Mutating a minibinder against an HTH crp-type domain

The site on this HTH crp-type domain-containing protein from Chitinophagaceae poses a mixed chemical problem. Acidic and basic side chains lie beside aliphatic ones and exposed backbone, so a partner has to cover nonpolar surface while compensating the polar groups it takes out of water. In this document, all structures and effects on binding are inferred by computation, and none is measured.

Target sequence, possibly one domain of the protein: MRKRVAKALIDIVDKFKVTDTTKAIEISREEIGQYIGTATESLNRTISDFKAEGLIDISKGKIVPINMDKVRNLRY

Starting minibinder, 83 residues: PSEEELELEARIESLLEGVVASRARGRDPREYARNIAEWLRRNYSGFSRREIERGARRVARRNAGNPAFRRAYRAFIRALRAL

Predicted structure:
């Protein structure tokens, strides 16, 4: 699950960089679930783990990448 | 406080909850605190350091009964001032 969520974050963030926005990227939990094809408790646990690891913030169902360098360099 | 200031405070509170969770898992809070301080300065650049500190103090007052949160707050303020 960790690898799938990390890939989803990377792919989505890379798309936003093409749009040249300066605002923080906000991704819904639903968008991540749709991207990887599941919305399970395993996804929720992984998102919670990523927040505790300082990779993302999550508030009110919105996921905000905090440290994409770490996400790109995760070891599996 | 303005709507923008309330949004900043809500973000700071969420980020500090992350520092608390990280420390509960045995991780070093100083690196996390530095990363969120840098991220806030970059993504909330319309707010000065003093304005971010004021918002963080209001958040800390609302969480004064939580020692883990007070430690997260102090780590954040130290990191923010060191930028």
């Amino acid at each position: 699950m960790r690898k799938r969520v990390a890939k989803a974050l990377i792919d989505i963030v890379d798309k936003f960089k093409v749009t040249d926005t300066t605002k923080a990227i906000e991704i819904s939990r639903e968008e991540i679930g749709q991207y990887i094809g599941t919305a399970t408790e395993s996804l929720n646990r992984t998102i919670s783990d990523f927040k505790a690891e300082g990779l993302i913030d999550i508030s009110k169902g919105k996921i905000v990448p905090i440290n994409m360098d770490k996400v790109r360099n995760l070891r599996y | 406080p303005s709507e923008e200031e309330l949004e900043l405070e809500a973000r700071i509170e969420s980020l500090l909850e992350g520092v608390v969770a990280s420390r509960a898992r045995g991780r070093d809070p100083r690196e996390y605190a530095r990363n969120i301080a840098e991220w806030l300065r970059r993504n909330y650049s319309g707010f000065s350091r003093r304005e971010i500190e004021r918002g963080a103090r209001r958040v800390a007052r609302r969480n004064a009964g939580n020692p883990a949160f007070r430690r997260a707050y102090r780590a954040f303020i130290r990191a923010l001032r060191a930028l």

From binder helix 1, R11 forms salt bridges with target E26 and D57, S14 hydrogen bonds with target K51, D57 and I58, and L15 rests against target D57. Further along, A21, S22 and R25 surround target A52, and R25 also pairs with target D49. R27, in the following loop, lies against target E53. From helix 2, E31 pairs with target K70, Y32 meets target K51 and G54, and W39 covers target A24, V64 and I66. This binder is the first working design, and mutations are always made on the current one.

Design 1. R11K gives a far poorer predicted binder. The arginine in helix 1 bridges target E26 and D57, whereas with lysine the complex has no reliable placement. Since the positive charge is retained, the likely loss is the reach and broad hydrogen-bonding edge of the guanidinium group, which suits neighboring carboxylates.

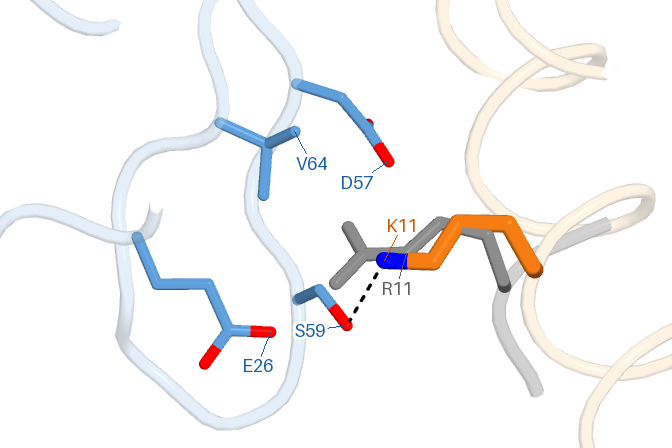
Binder R11K beside target E26, D57, S59 and V64, with the old side chain in gray, the new one in orange and target residues in blue. In every panel, a dashed line is a polar contact in that particular model; only those that persist from model to model count as bonds in the text.

Design 2. S14E with R30E is strongly disfavored by the calculation. S14 hydrogen bonds with target K51, D57 and the I58 backbone, while R30 in helix 2 has no persistent partner. The mutant cannot be docked with confidence. A longer, negative side chain beside target D57 is a plausible cause, although the mutations are not tested apart.

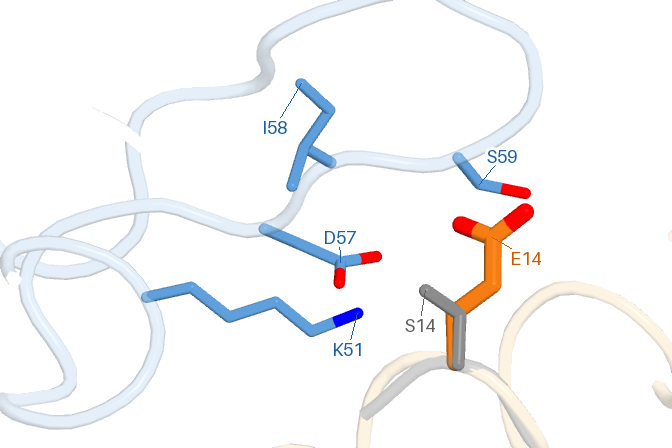
Binder S14E laid onto the earlier design's pose, near target K51, D57, I58 and S59.

Design 3. By the score, A24G is far inferior. Binder A24, late in helix 1, makes no regular contact with the target, yet the glycine variant has no dependable binding mode. The contacts do not explain this. Glycine may loosen the helical turn that presents binder S22 and R25.

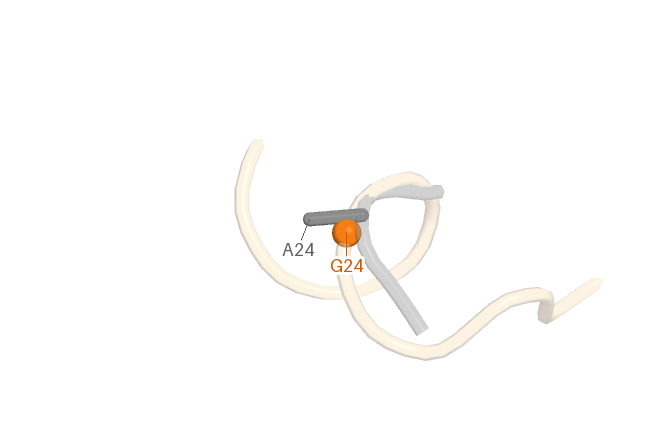
Binder A24G, with no target residue close enough to be drawn.

Design 4. Combining S14G and A21Q produces a much poorer predicted binder, and its position on the target is uncertain. Glycine removes the hydroxyl that sits among target K51, D57 and I58. Glutamine puts a long polar chain where a methyl group rests on target A52. Either change in helix 1 could account for the result.

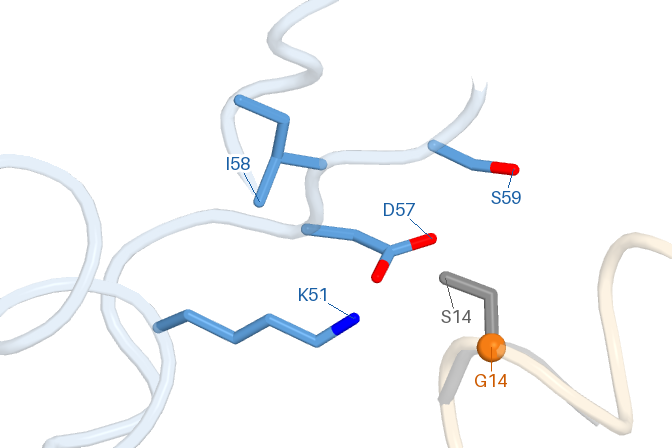
Binder S14G superimposed on the earlier design's pose, with target K51, D57, I58 and S59.

Design 5. The calculation heavily disfavors S22T together with W39F, and no trustworthy complex emerges. S22 hydrogen bonds to the target A52 backbone, where threonine's extra methyl might crowd the fit. W39 covers target A24, V64 and I66 and bonds to the target P65 backbone; phenylalanine is smaller and lacks the ring NH. Their separate costs are unknown.

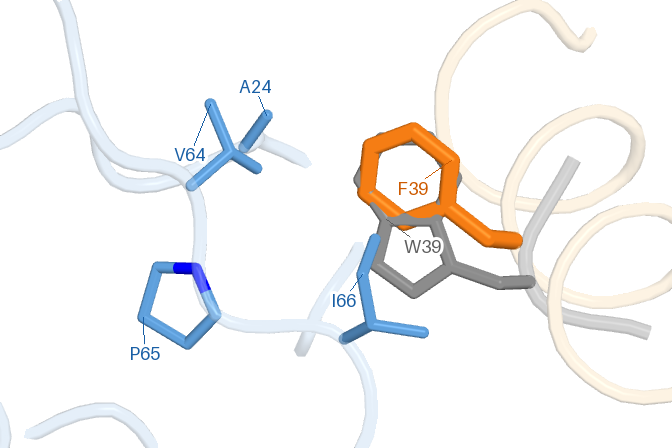
Binder W39F with target A24, V64, P65 and I66.

Design 6. R25L plus E31F is far inferior by the score. In the working design, R25 pairs with target D49 and E31 with target K70. Neither hydrophobic replacement can form a salt bridge, and the mutant's orientation is unresolved. Losing charge pairing on both helices may be responsible. The starting sequence remains the working design.

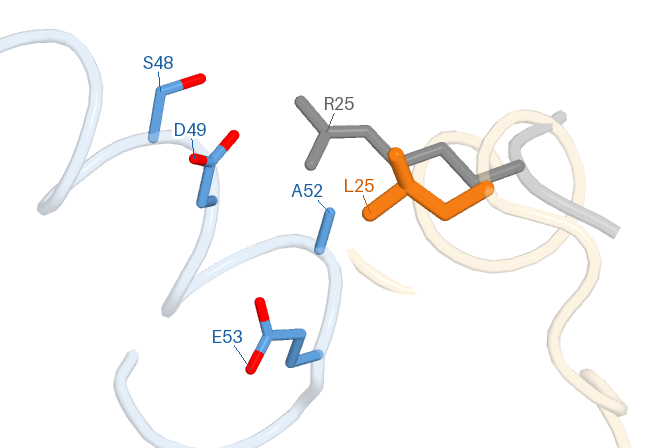
Binder R25L laid onto the earlier design's pose, beside target S48, D49, A52 and E53.

Design 7. P1M with R25K is a better predicted binder. The N-terminal residue has no steady target contact in either form, and K25 retains the salt bridge to target D49 and the packing on target A52. Elsewhere, binder N35 gains a hydrogen bond to the target I66 backbone and settles against target N67, while binder R27 draws back from target E53. Lysine may allow a slightly different seating, though its effect is not isolated from that of P1M. Both mutations enter the working design.

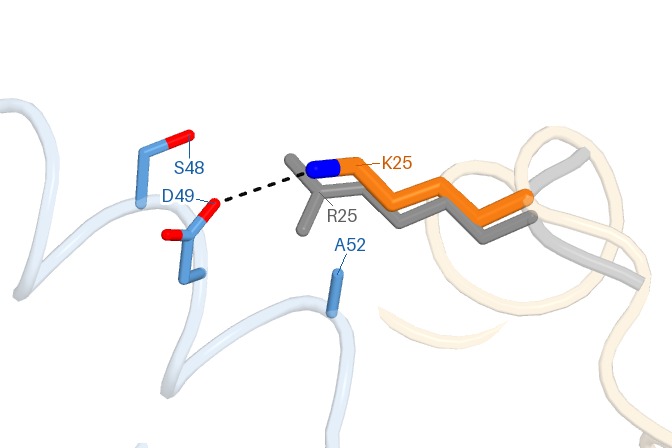
Binder R25K with target S48, D49 and A52.

Design 8. A21V is strongly disfavored by the calculation. Alanine sits against target A52, but the larger valine only grazes it. New packing of binder S22 on target A52 and of binder R27 on target E53 does not compensate. This close approach between helices seems to suit a small, helix-favoring residue better than a branched one.

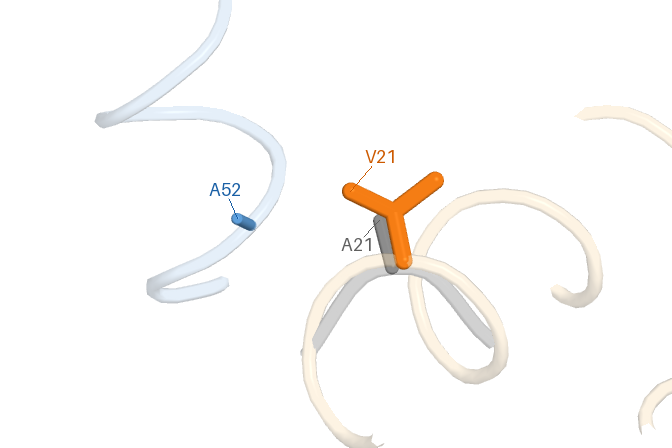
Binder A21V next to target A52.

Design 9. R27H is inferior by the score. The loop arginine only brushes target A52 and E53, whereas histidine packs against target E53, and binder S22 adds packing on target A52. These gains do not explain the decline. One possibility is that arginine's charge helps near an acidic surface even without close contact, since histidine is mostly neutral.

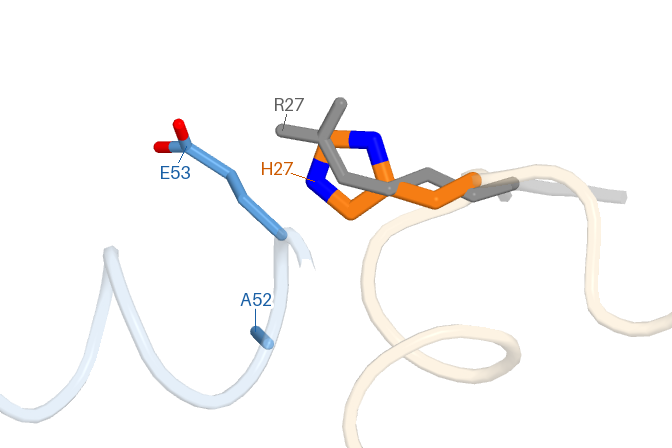
Binder R27H near target A52 and E53.

Design 10. With K25E and E31L, the design is a far poorer predicted binder. The salt bridge to target D49 gives way to neighboring negative charges, and L31 loses the pairing with target K70. Binder A21 also leaves target A52, although binder R27 regains target E53. Repulsion at position 25 is a reasonable suspect, but its share cannot be separated.

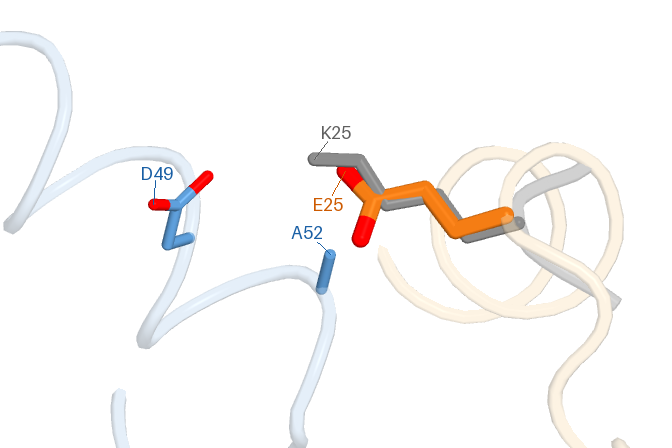
Binder K25E beside target D49 and A52.

Design 11. A21P proves far inferior by the score. Position 21 loses its contact with target A52, and the hydrogen bonds from binder S22 and Y32 to the backbone of target A52 and K51 disappear. Binder R27 bonds to the target A52 backbone instead. Proline lacks an amide hydrogen and probably distorts helix 1, which would explain losses beyond the mutated residue.

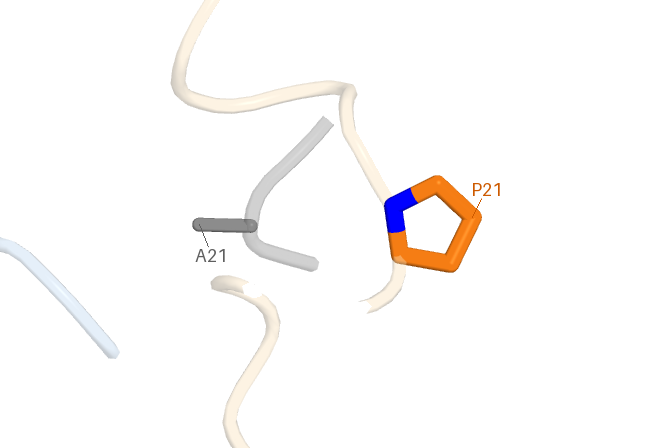
Binder A21P, with the old binder laid onto the new pose and no target residue near enough to draw.

Design 12. The calculation strongly disfavors L6A paired with N35D. Position 6 in helix 1 has no lasting target contact before or after. In helix 2, D35 exchanges asparagine's bond to the target I66 backbone for a hydrogen bond to target N67 and a salt bridge to target K70; binder R27 also returns to target E53. Aspartate's side chain cannot donate to a backbone carbonyl, which may matter more than these gains, though L6A could contribute.

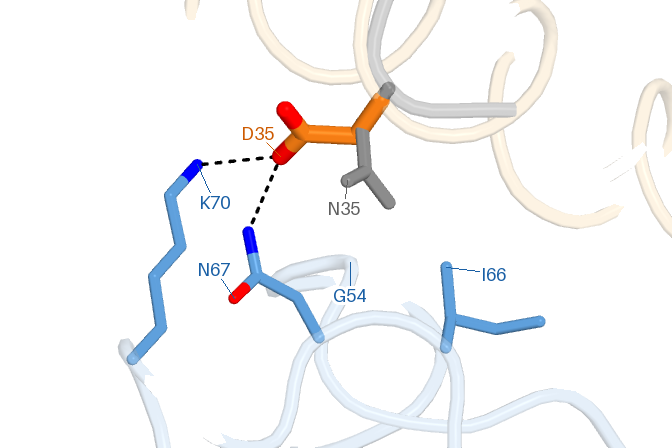
Binder N35D among target G54, I66, N67 and K70.

Design 13. R11K and E17D together make a much poorer predicted binder, with no convincing placement on the target. Both lie in helix 1, where R11 engages target E26 and D57 and E17 merely skims target K51. R11K alone has a similar effect in design 1, so little can be concluded about E17D.

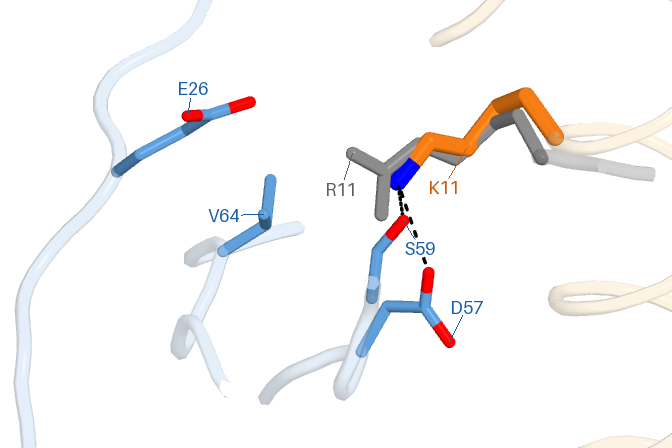
Binder R11K with target E26, D57, S59 and V64.

Design 14. R23I is favored by the calculation. Neither residue at this position, late in helix 1, keeps a contact with the target, but binder Y32 gains packing against target I66. The benefit appears indirect, perhaps through a change in how the binder's helices sit together. R23I joins P1M and R25K in the working design.

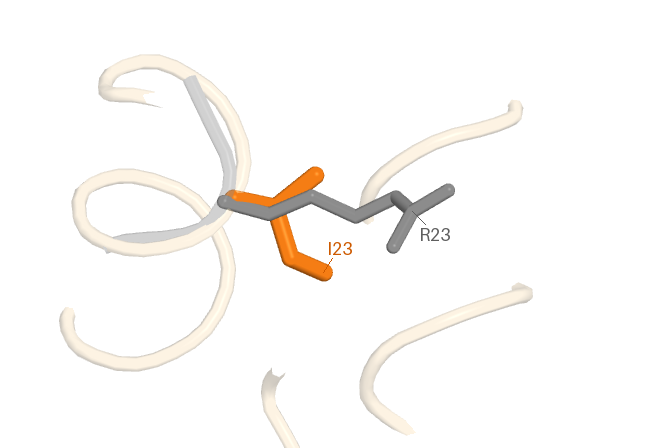
Binder R23I, with no target residue within drawing distance.

Design 15. L15F combined with A21V is far inferior by the score. Phenylalanine lies against target D57 and I66, as leucine does by this stage. V21 again hardly reaches target A52, and binder N35 loses its contacts with target I66 and N67. Because A21V is costly alone in design 8, whether position 15 tolerates phenylalanine remains open.

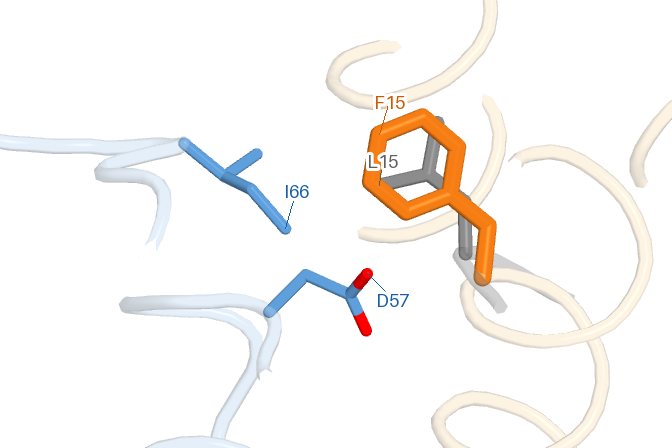
Binder L15F beside target D57 and I66.

Design 16. S22V with R27Y yields a far poorer predicted binder, whose bound arrangement is not reliably defined. Valine has no hydroxyl to replace serine's bond to the target A52 backbone. Tyrosine removes a positive charge from the loop, which only lightly meets target A52 and E53. The missing hydroxyl is the more direct explanation, but design 9 shows that position 27 is also sensitive.

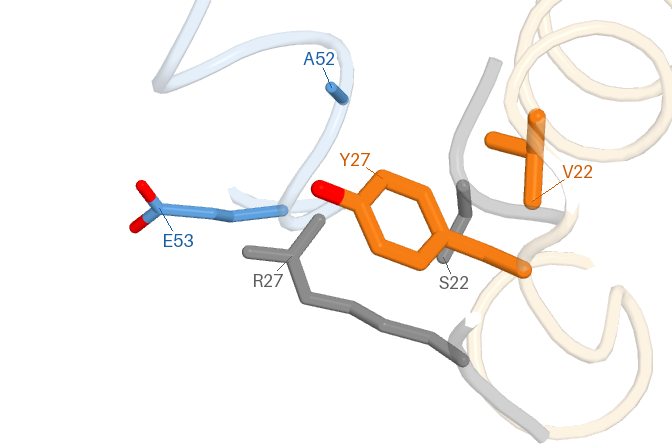
Binder S22V and R27Y near target A52 and E53.

Design 17. L15R is heavily disfavored by the calculation. Leucine packs against target D57 and I66, and the arginine variant finds no credible docking. Although target D57 is acidic, binder R11 already pairs with it. Another arginine may crowd that pair while bringing charge against the nonpolar target I66.

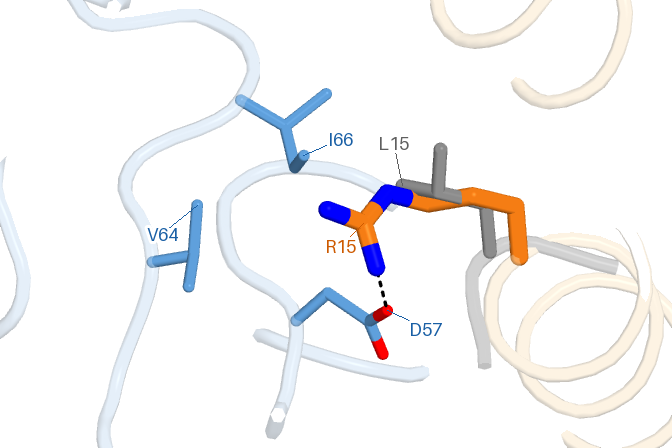
Binder L15R with target D57, V64 and I66.

Design 18. By the score, R11H plus I36F is far inferior, and the geometry of the complex is uncertain. Histidine is probably too short and too weakly charged to replace arginine between target E26 and D57. I36 in helix 2 has only marginal contact with target I66, and a ring there could disturb the binder's own packing. The result agrees with the other R11 mutations without isolating this one.

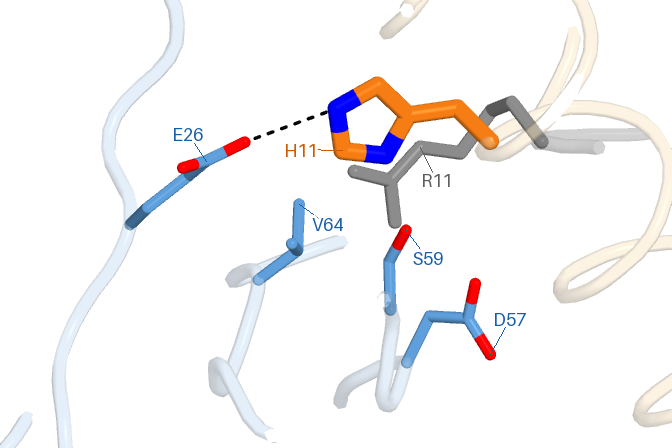
Binder R11H near target E26, D57, S59 and V64.

Design 19. N35E is a much poorer predicted binder. Glutamate forms a salt bridge with target K70 but gives up the bond to the target I66 backbone and the packing on target N67. Binder Y32 also loses target I66. Together with design 12, this suggests that a neutral amide able to donate to backbone is worth more here than a new charge pair.

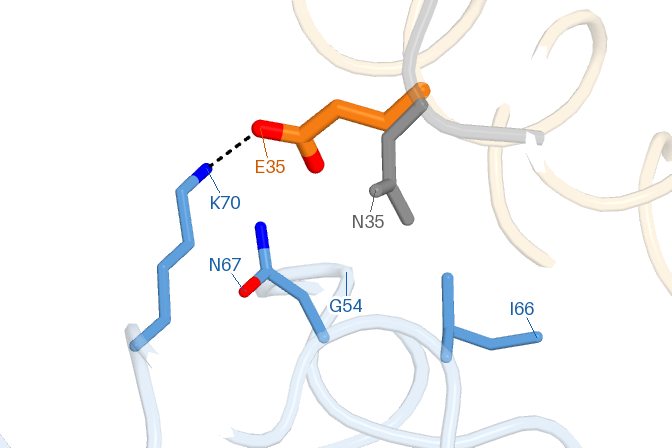
Binder N35E among target G54, I66, N67 and K70.

The best overall is design 14, which carries P1M, R23I and R25K. It is a far better predicted binder than the starting sequence, and its interface is modelled with confidence.

Final sequence: MSEEELELEARIESLLEGVVASIAKGRDPREYARNIAEWLRRNYSGFSRREIERGARRVARRNAGNPAFRRAYRAFIRALRAL

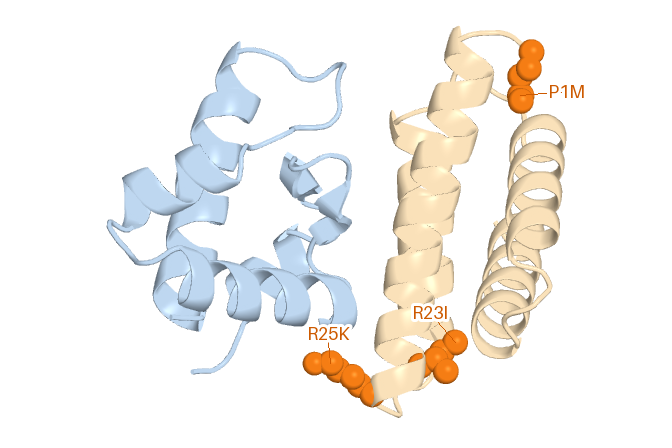
The whole final complex, with the target in pale blue, the binder in pale orange and the side chains that differ from the start as orange spheres.

Against this target, the predictions favor precisely placed positive charges: arginine at binder position 11 for target E26 and D57, and a basic residue at 25, lysine in the best design, for target D49. They also favor neutral hydrogen-bonding groups facing exposed backbone, with binder S14 at target K51 and I58, S22 at target A52, Y32 at target K51 and N35 at target I66. Nonpolar cover comes from a small alanine at 21 against target A52, and from binder L15, Y32 and W39 around target I66, with W39 extending over target A24 and V64. The evidence for S14, S22 and W39 comes from paired mutations, and that for Y32 from its contacts alone.

The predictions disfavor shorter substitutes for binder R11, arginine at 15, valine or proline at 21, histidine at 27 and an acid at 35. Acids at 14 and 25, facing target carboxylates, are probably best avoided too. Positions without target contacts also count, since isoleucine is favored at binder position 23 and glycine strongly disfavored at 24. An added contact or salt bridge is no assurance of better predicted binding, especially when it costs a hydrogen bond to the target's backbone.